A nanobody against a bacterial zinc ribbon protein

The target was a C4-type zinc ribbon domain-containing protein from an unclassified bacterium, possibly just one domain of it. Its site consisted largely of helices, bordered by loops and short stretches of strand.

The target sequence was: MKNNQIELLILLQDILLMLKEAEEEEKQMGFKVEAREKLEKVRDDLAITIKPPLLGTFKRLCGKHRRSVVPVRNETCLGCFAKLPTSYVTRTRDDDSIFTCEQCGRILYWID

The starting nanobody was: QVQLVESGGGLVQAGGSLRLSCGASGTIFSIAMMGWYRQASGKQRELVASIISGGILIYADSVKGRFTISRDNAKNTVYLQMNSLKPEDTAVYYCKANVNTLGTLVTYWGQGTQVTVSS

Predicted structure:
Amino acid sequence: MKNNQIELLILLQDILLMLKEAEEEEKQMGFKVEAREKLEKVRDDLAITIKPPLLGTFKRLCGKHRRSVVPVRNETCLGCFAKLPTSYVTRTRDDDSIFTCEQCGRILYWID
Amino acid sequence: QVQLVESGGGLVQAGGSLRLSCGASGTIFSIAMMGWYRQASGKQRELVASIISGGILIYADSVKGRFTISRDNAKNTVYLQMNSLKPEDTAVYYCKANVNTLGTLVTYWGQGTQVTVSS
Repeated sequence: MKNNQIELLILLQDILLMLKEAEEEEKQMGFKVEAREKLEKVRDDLAITIKPPLLGTFKRLCGKHRRSVVPVRNETCLGCFAKLPTSYVTRTRDDDSIFTCEQCGRILYWID
Repeated sequence: QVQLVESGGGLVQAGGSLRLSCGASGTIFSIAMMGWYRQASGKQRELVASIISGGILIYADSVKGRFTISRDNAKNTVYLQMNSLKPEDTAVYYCKANVNTLGTLVTYWGQGTQVTVSS
């Protein structure tokens, strides 16, 4: 796999979602959860492995969206469900390029 | 949907060993994290051990050195080897998985398996 950066970003997003779940549990129960602390360390260690421009774009999107890195299926952004331009078909296999949805701005990865 | 099926619980004397298994089945794109939580009577559910995609291991401090988590990716199965068991390890052990199901990360829990450690 050539562009490990998108895979690392997807994992970072998953960790952030799991952290939100753990934080909600702490608020409802009124005590700290060891799992949250362990995941925060993983989050921090993972973030330093992502190139700064990509991480910056991701963080900006996270201010707007619950999921900022989303799959494409059948030429459709699965974040906002807009159809992508046909020109993306010829470029979607290039691991060195970062593509975003023209409608919602989310970072895209292909699963078909 | 995804189902988690646990096995391997039971009654064991202090100092003994047990091995728990949890298999995930259903529509799975990928598994971000699988692991084990436990809940003793009258207490809150707490982390035991988890394995994150990419092989990152997390253990609660109370089980480090005694418990080992491992995964068979081909079977979507996680194992918990529990050695040097103590009465305070007595609890219902739950499998947990955070599963990618095509653009969504969903949390699943198993039904739980009882582990009882007698003194």

Residues are numbered sequentially along each chain, without an antibody numbering scheme. Every structure and every shift in binding was a computed prediction, unchecked by experiment. Each mutant was compared with the parent sequence, meaning the best design up to that point.

We begin in the nanobody's CDR3 with L105M, where leucine had rested against the target's Asp14 and Leu17. The replacement appeared beneficial to predicted binding. Methionine kept those neighbors and also reached the target's Met18, probably because its longer, flexible chain could follow the helix surface. This mutant became the parent sequence.

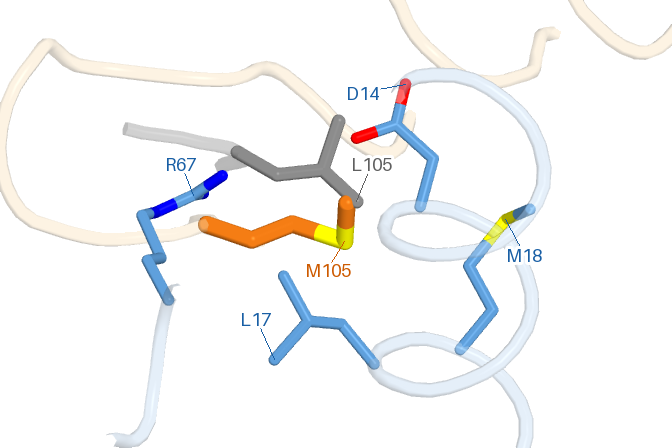
L105M beside the target's Asp14, Leu17, Met18 and Arg67, with the old side chain gray, the new one orange and target residues blue. Only one of the repeated predictions is pictured each time, with dashes for its possible hydrogen bonds; the description keeps to bonds found in a majority of the models.

A32H changed a CDR1 alanine that lay against the target's Asp14 and Met18. Under this replacement, predicted affinity fell sharply, and the nanobody could no longer be placed reliably on the target. A spot that suited a methyl group may have had no room for a ring.

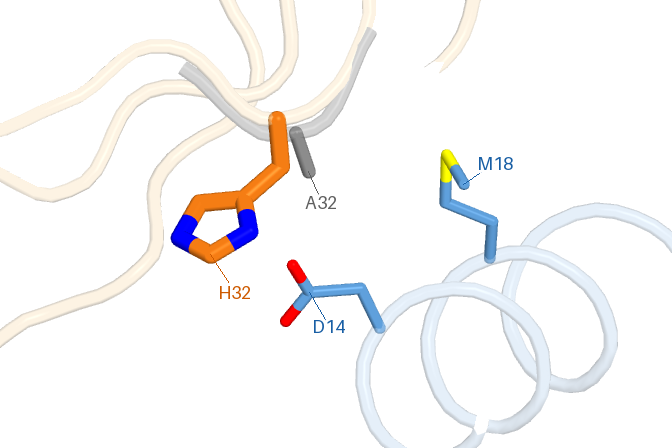
A32H laid onto the parent's pose, near the target's Asp14 and Met18.

In CDR2, I58K replaced an isoleucine in contact with the target's Lys38, Leu39 and Val42. The complex was predicted to form far less readily, and no dependable arrangement emerged. Lysine presumably gave up a compact hydrophobic fit while bringing a positive charge close to Lys38.

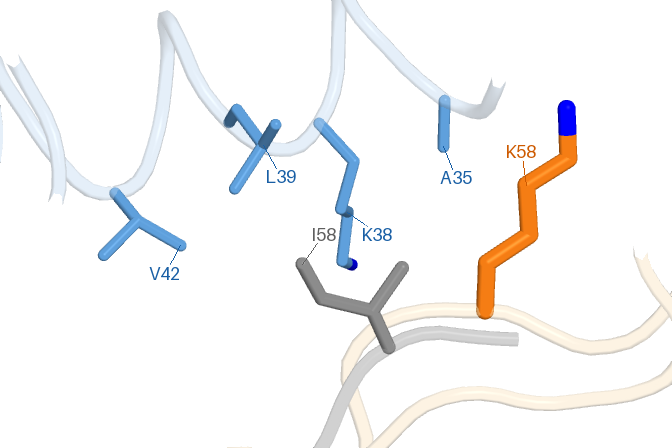
I58K with the target's Ala35, Lys38, Leu39 and Val42.

N100Q lengthened a CDR3 asparagine that hydrogen-bonded to the target's Asp14 and Arg67. In the model, it appeared highly detrimental to binding. Glutamine still touched Arg67 but made neither hydrogen bond, which suggests that one extra methylene carried the amide out of position.

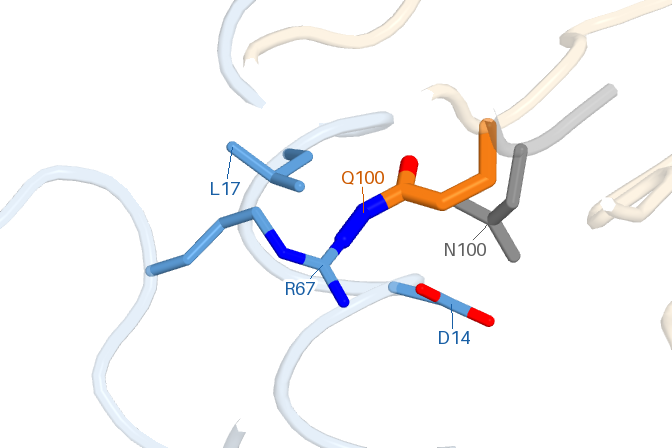
N100Q with the target's Asp14, Leu17 and Arg67.

G103T added a side chain to a CDR3 glycine that only grazed the target's Arg67. Under this replacement, predicted affinity went up. Thr103 made a backbone hydrogen bond to Arg67 and leaned on the target's Phe81, so it may have both steadied the loop and covered nonpolar surface. Farther away, the nanobody's Tyr37 met the target's Ala35, and its Gln44 moved from Phe31 to hydrogen-bond with the backbone of Gly30. The parent sequence now carried L105M/G103T.

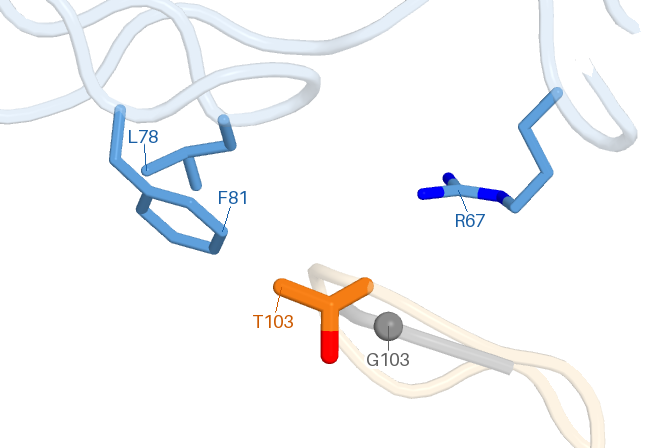
G103T with the target's Arg67, Leu78 and Phe81.

Next door, T104P replaced a threonine at the very edge of the target's Arg67. With proline there, the complex was predicted to form less readily. The local contact stayed marginal, but the framework's Tyr37, Gln44 and Arg45 lost contacts with the target's Ala35, Lys32 and Phe31, respectively. Proline's rigid backbone might have altered the loop enough to tilt the nanobody.

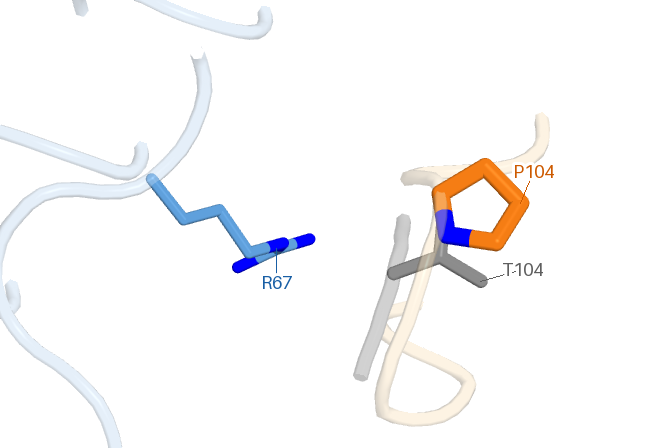
T104P beside the target's Arg67.

L102T shortened a CDR3 leucine lying against the target's Arg73 and Leu78. It appeared inconsequential for predicted binding. Threonine kept Leu78, let go of Arg73 and made a backbone hydrogen bond to Arg67, plausibly an even trade. The parent sequence kept its leucine.

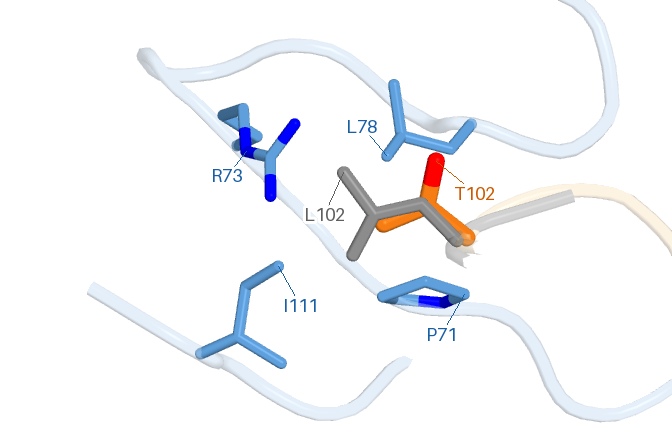
L102T with the target's Pro71, Arg73, Leu78 and Ile111.

At the base of CDR3, K96R exchanged a lysine that formed salt bridges with the target's Glu21 and Glu25. Computed affinity went down. Arginine held only Glu25, and framework contacts with the target's Gly30, Phe31 and Lys32 fell away. The charge was unchanged, so lysine's smaller tip probably fitted better between the glutamates.

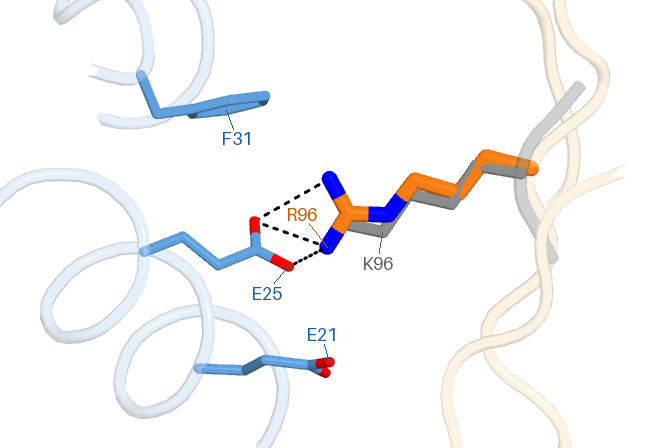
K96R with the target's Glu21, Glu25 and Phe31.

M105I revisited the methionine covering the target's Asp14, Leu17 and Met18. Upon this replacement, the complex was expected to form less readily. Isoleucine touched the same residues, so the local contacts did not explain the decline. However, the nanobody's Lys96 lost its salt bridge to Glu21 and its Leu102 left Arg73, hinting that branching next to the backbone had nudged the loop.

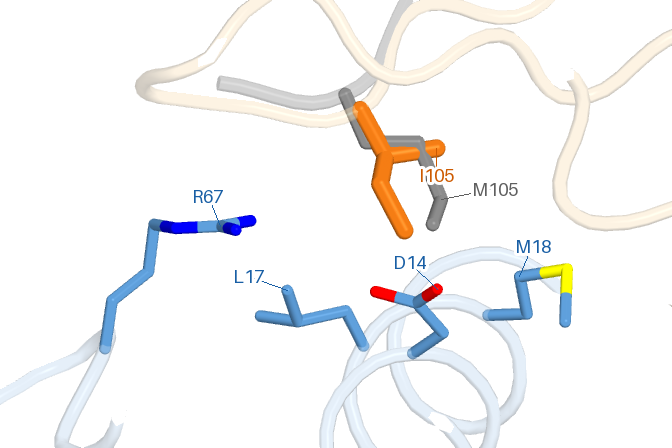
M105I with the target's Asp14, Leu17, Met18 and Arg67.

S53R enlarged a CDR2 serine that scarcely reached the target's Leu11. The change appeared to make little difference to predicted binding. Arginine lay along Leu11 and formed a salt bridge with the target's Asp14, but the cost of ordering and desolvating a long charged chain may have cancelled that gain. Serine stayed.

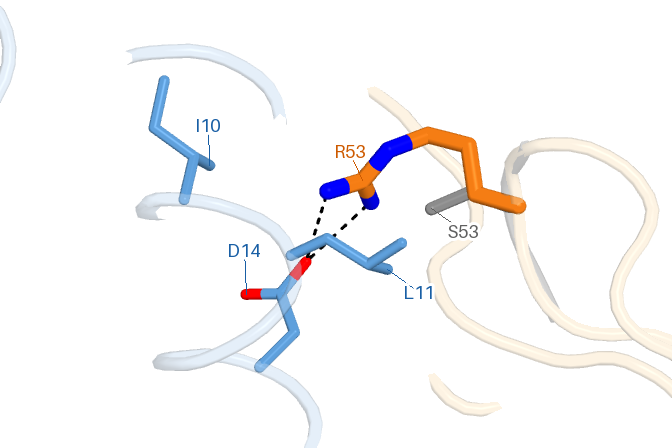
S53R with the target's Ile10, Leu11 and Asp14.

I56V trimmed a CDR2 isoleucine that touched the target's Val42. Under this replacement, modelled affinity held steady. Valine kept the contact, so the missing carbon apparently contributed little. The parent sequence was unchanged.

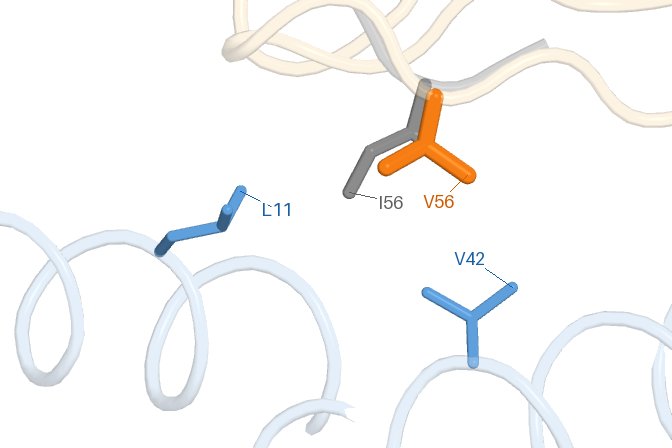
I56V with the target's Leu11 and Val42.

N98Y replaced a CDR3 asparagine that sat against the target's Met18 and hydrogen-bonded to Glu21. The complex was predicted to form about as readily as before. Tyrosine lay across both residues and hydrogen-bonded to the target's Glu34 instead. The nanobody's Tyr37 also bonded to Glu34 but left Ala35, while its Gln44 lost Gly30. Gains and losses seemed to balance, and asparagine was retained.

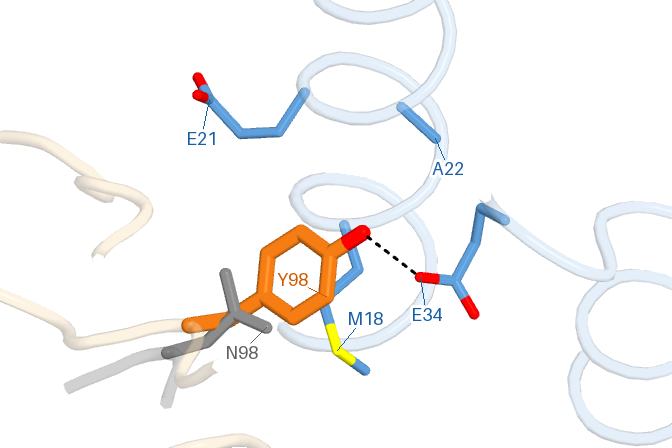
N98Y with the target's Met18, Glu21, Ala22 and Glu34.

I58Y put an aromatic ring in place of the CDR2 isoleucine resting on the target's Lys38 and Val42. It appeared detrimental to computed binding. The nanobody settled in a different pose, where tyrosine touched the target's Val42, Asp45 and Leu46 and hydrogen-bonded to Asp45. The ring was probably too bulky for the original fit, and its new contacts did not make up for the move.

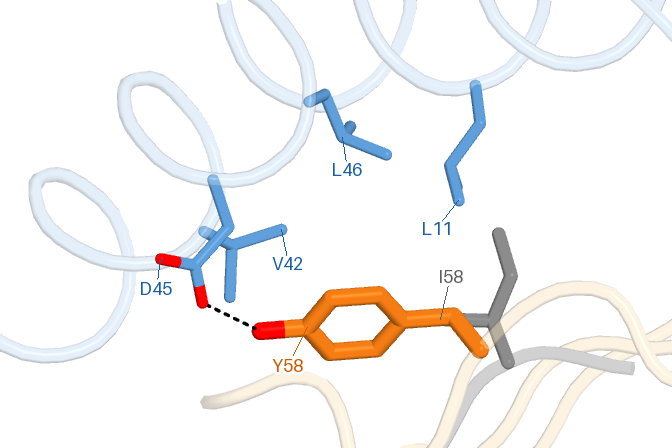
I58Y with the parent laid onto the new pose, near the target's Leu11, Val42, Asp45 and Leu46.

T104S removed a methyl group from the CDR3 threonine that skimmed the target's Arg67. Predicted affinity stayed about level, and serine remained just as peripheral. Taken with the proline result, this suggested that backbone freedom mattered more here than the side chain did. Threonine stayed.

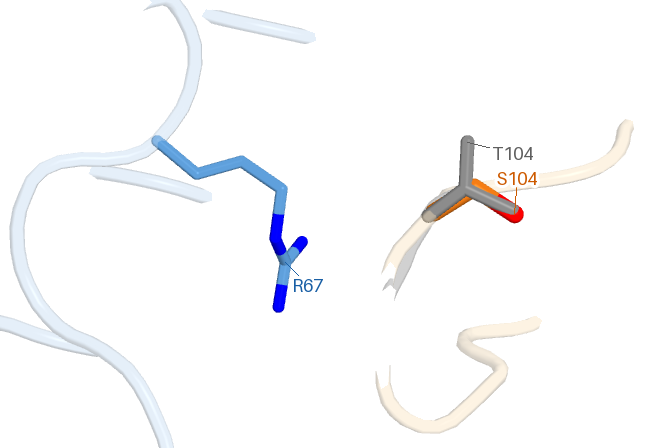
T104S beside the target's Arg67.

N98R placed a positive charge at the CDR3 asparagine that touched the target's Met18 and hydrogen-bonded to Glu21. Upon this replacement, the complex was predicted to form far less readily. Arginine kept Met18 and even made a salt bridge with Glu21, while framework contacts with the target's Gly30, Lys32 and Ala35 were lost. Those changes did not fully explain the drop, since tyrosine had been tolerated despite its bulk and similar losses. A second positive charge near the nanobody's own Lys96 may have been the problem.

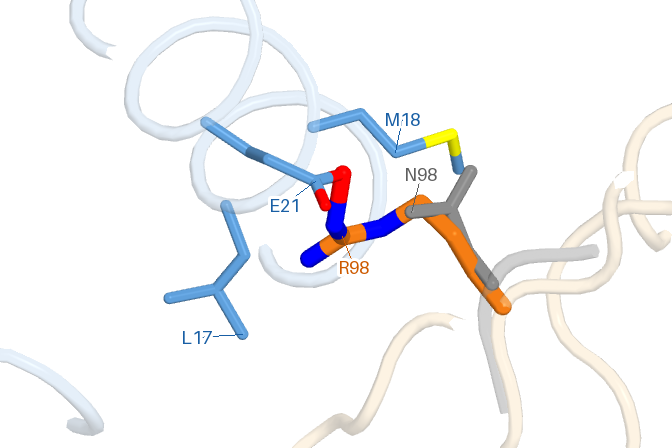
N98R with the target's Leu17, Met18 and Glu21.

I58R again changed the CDR2 isoleucine next to the target's Lys38 and Val42. It appeared severely detrimental to predicted binding, and the model found no convincing placement for the nanobody. As with lysine, a long positive side chain probably suited neither the hydrophobic patch nor the neighboring Lys38.

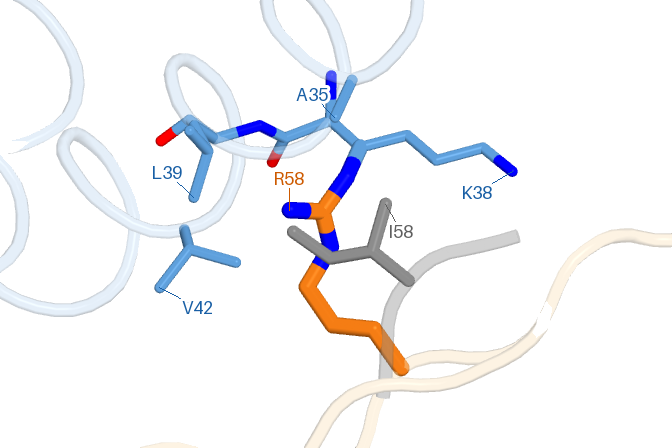
I58R with the target's Ala35, Lys38, Leu39 and Val42.

The best design overall was therefore L105M/G103T. It was predicted to bind far better than the starting nanobody, and its interface was modelled with confidence.

Its sequence was: QVQLVESGGGLVQAGGSLRLSCGASGTIFSIAMMGWYRQASGKQRELVASIISGGILIYADSVKGRFTISRDNAKNTVYLQMNSLKPEDTAVYYCKANVNTLTTMVTYWGQGTQVTVSS

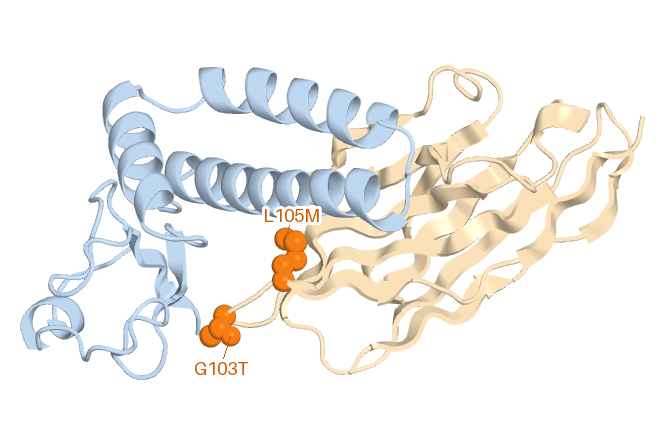
The final complex, with the target pale blue, the nanobody pale orange and the side chains changed by L105M/G103T as orange spheres.

So what did this target want from a binder? The predictions favored a CDR3 fitted closely to the helix running from the target's Asp14 to Glu25. That meant flexible, unbranched methionine at nanobody position 105 over Leu17 and Met18, a short amide at 100 for Asp14, and lysine at 96 between Glu21 and Glu25. Position 98 accepted a neutral hydrogen-bonding residue, either asparagine or tyrosine. Toward the target's loops, threonine was preferred to glycine at 103, where it reached Arg67 and Phe81.

Outside CDR3, the predictions favored small alanine at 32 and compact, hydrophobic isoleucine at 58, against the target's Lys38 and Val42. The framework's Tyr37 and Gln44 through Leu47 met the target's Gly30 to Ala35 stretch; they were never replaced, but several weaker mutants lost contacts there. Positions 53, 56, 102 and 104 each tolerated a replacement without predicted gain.

The models argued against a ring at 32, positive or aromatic side chains at 58, arginine at 96 or 98, glutamine at 100, proline at 104 and isoleucine at 105. Above all, they favored side chains that added contact while preserving the existing fit, since a new salt bridge or hydrogen bond was not in itself enough to improve predicted binding.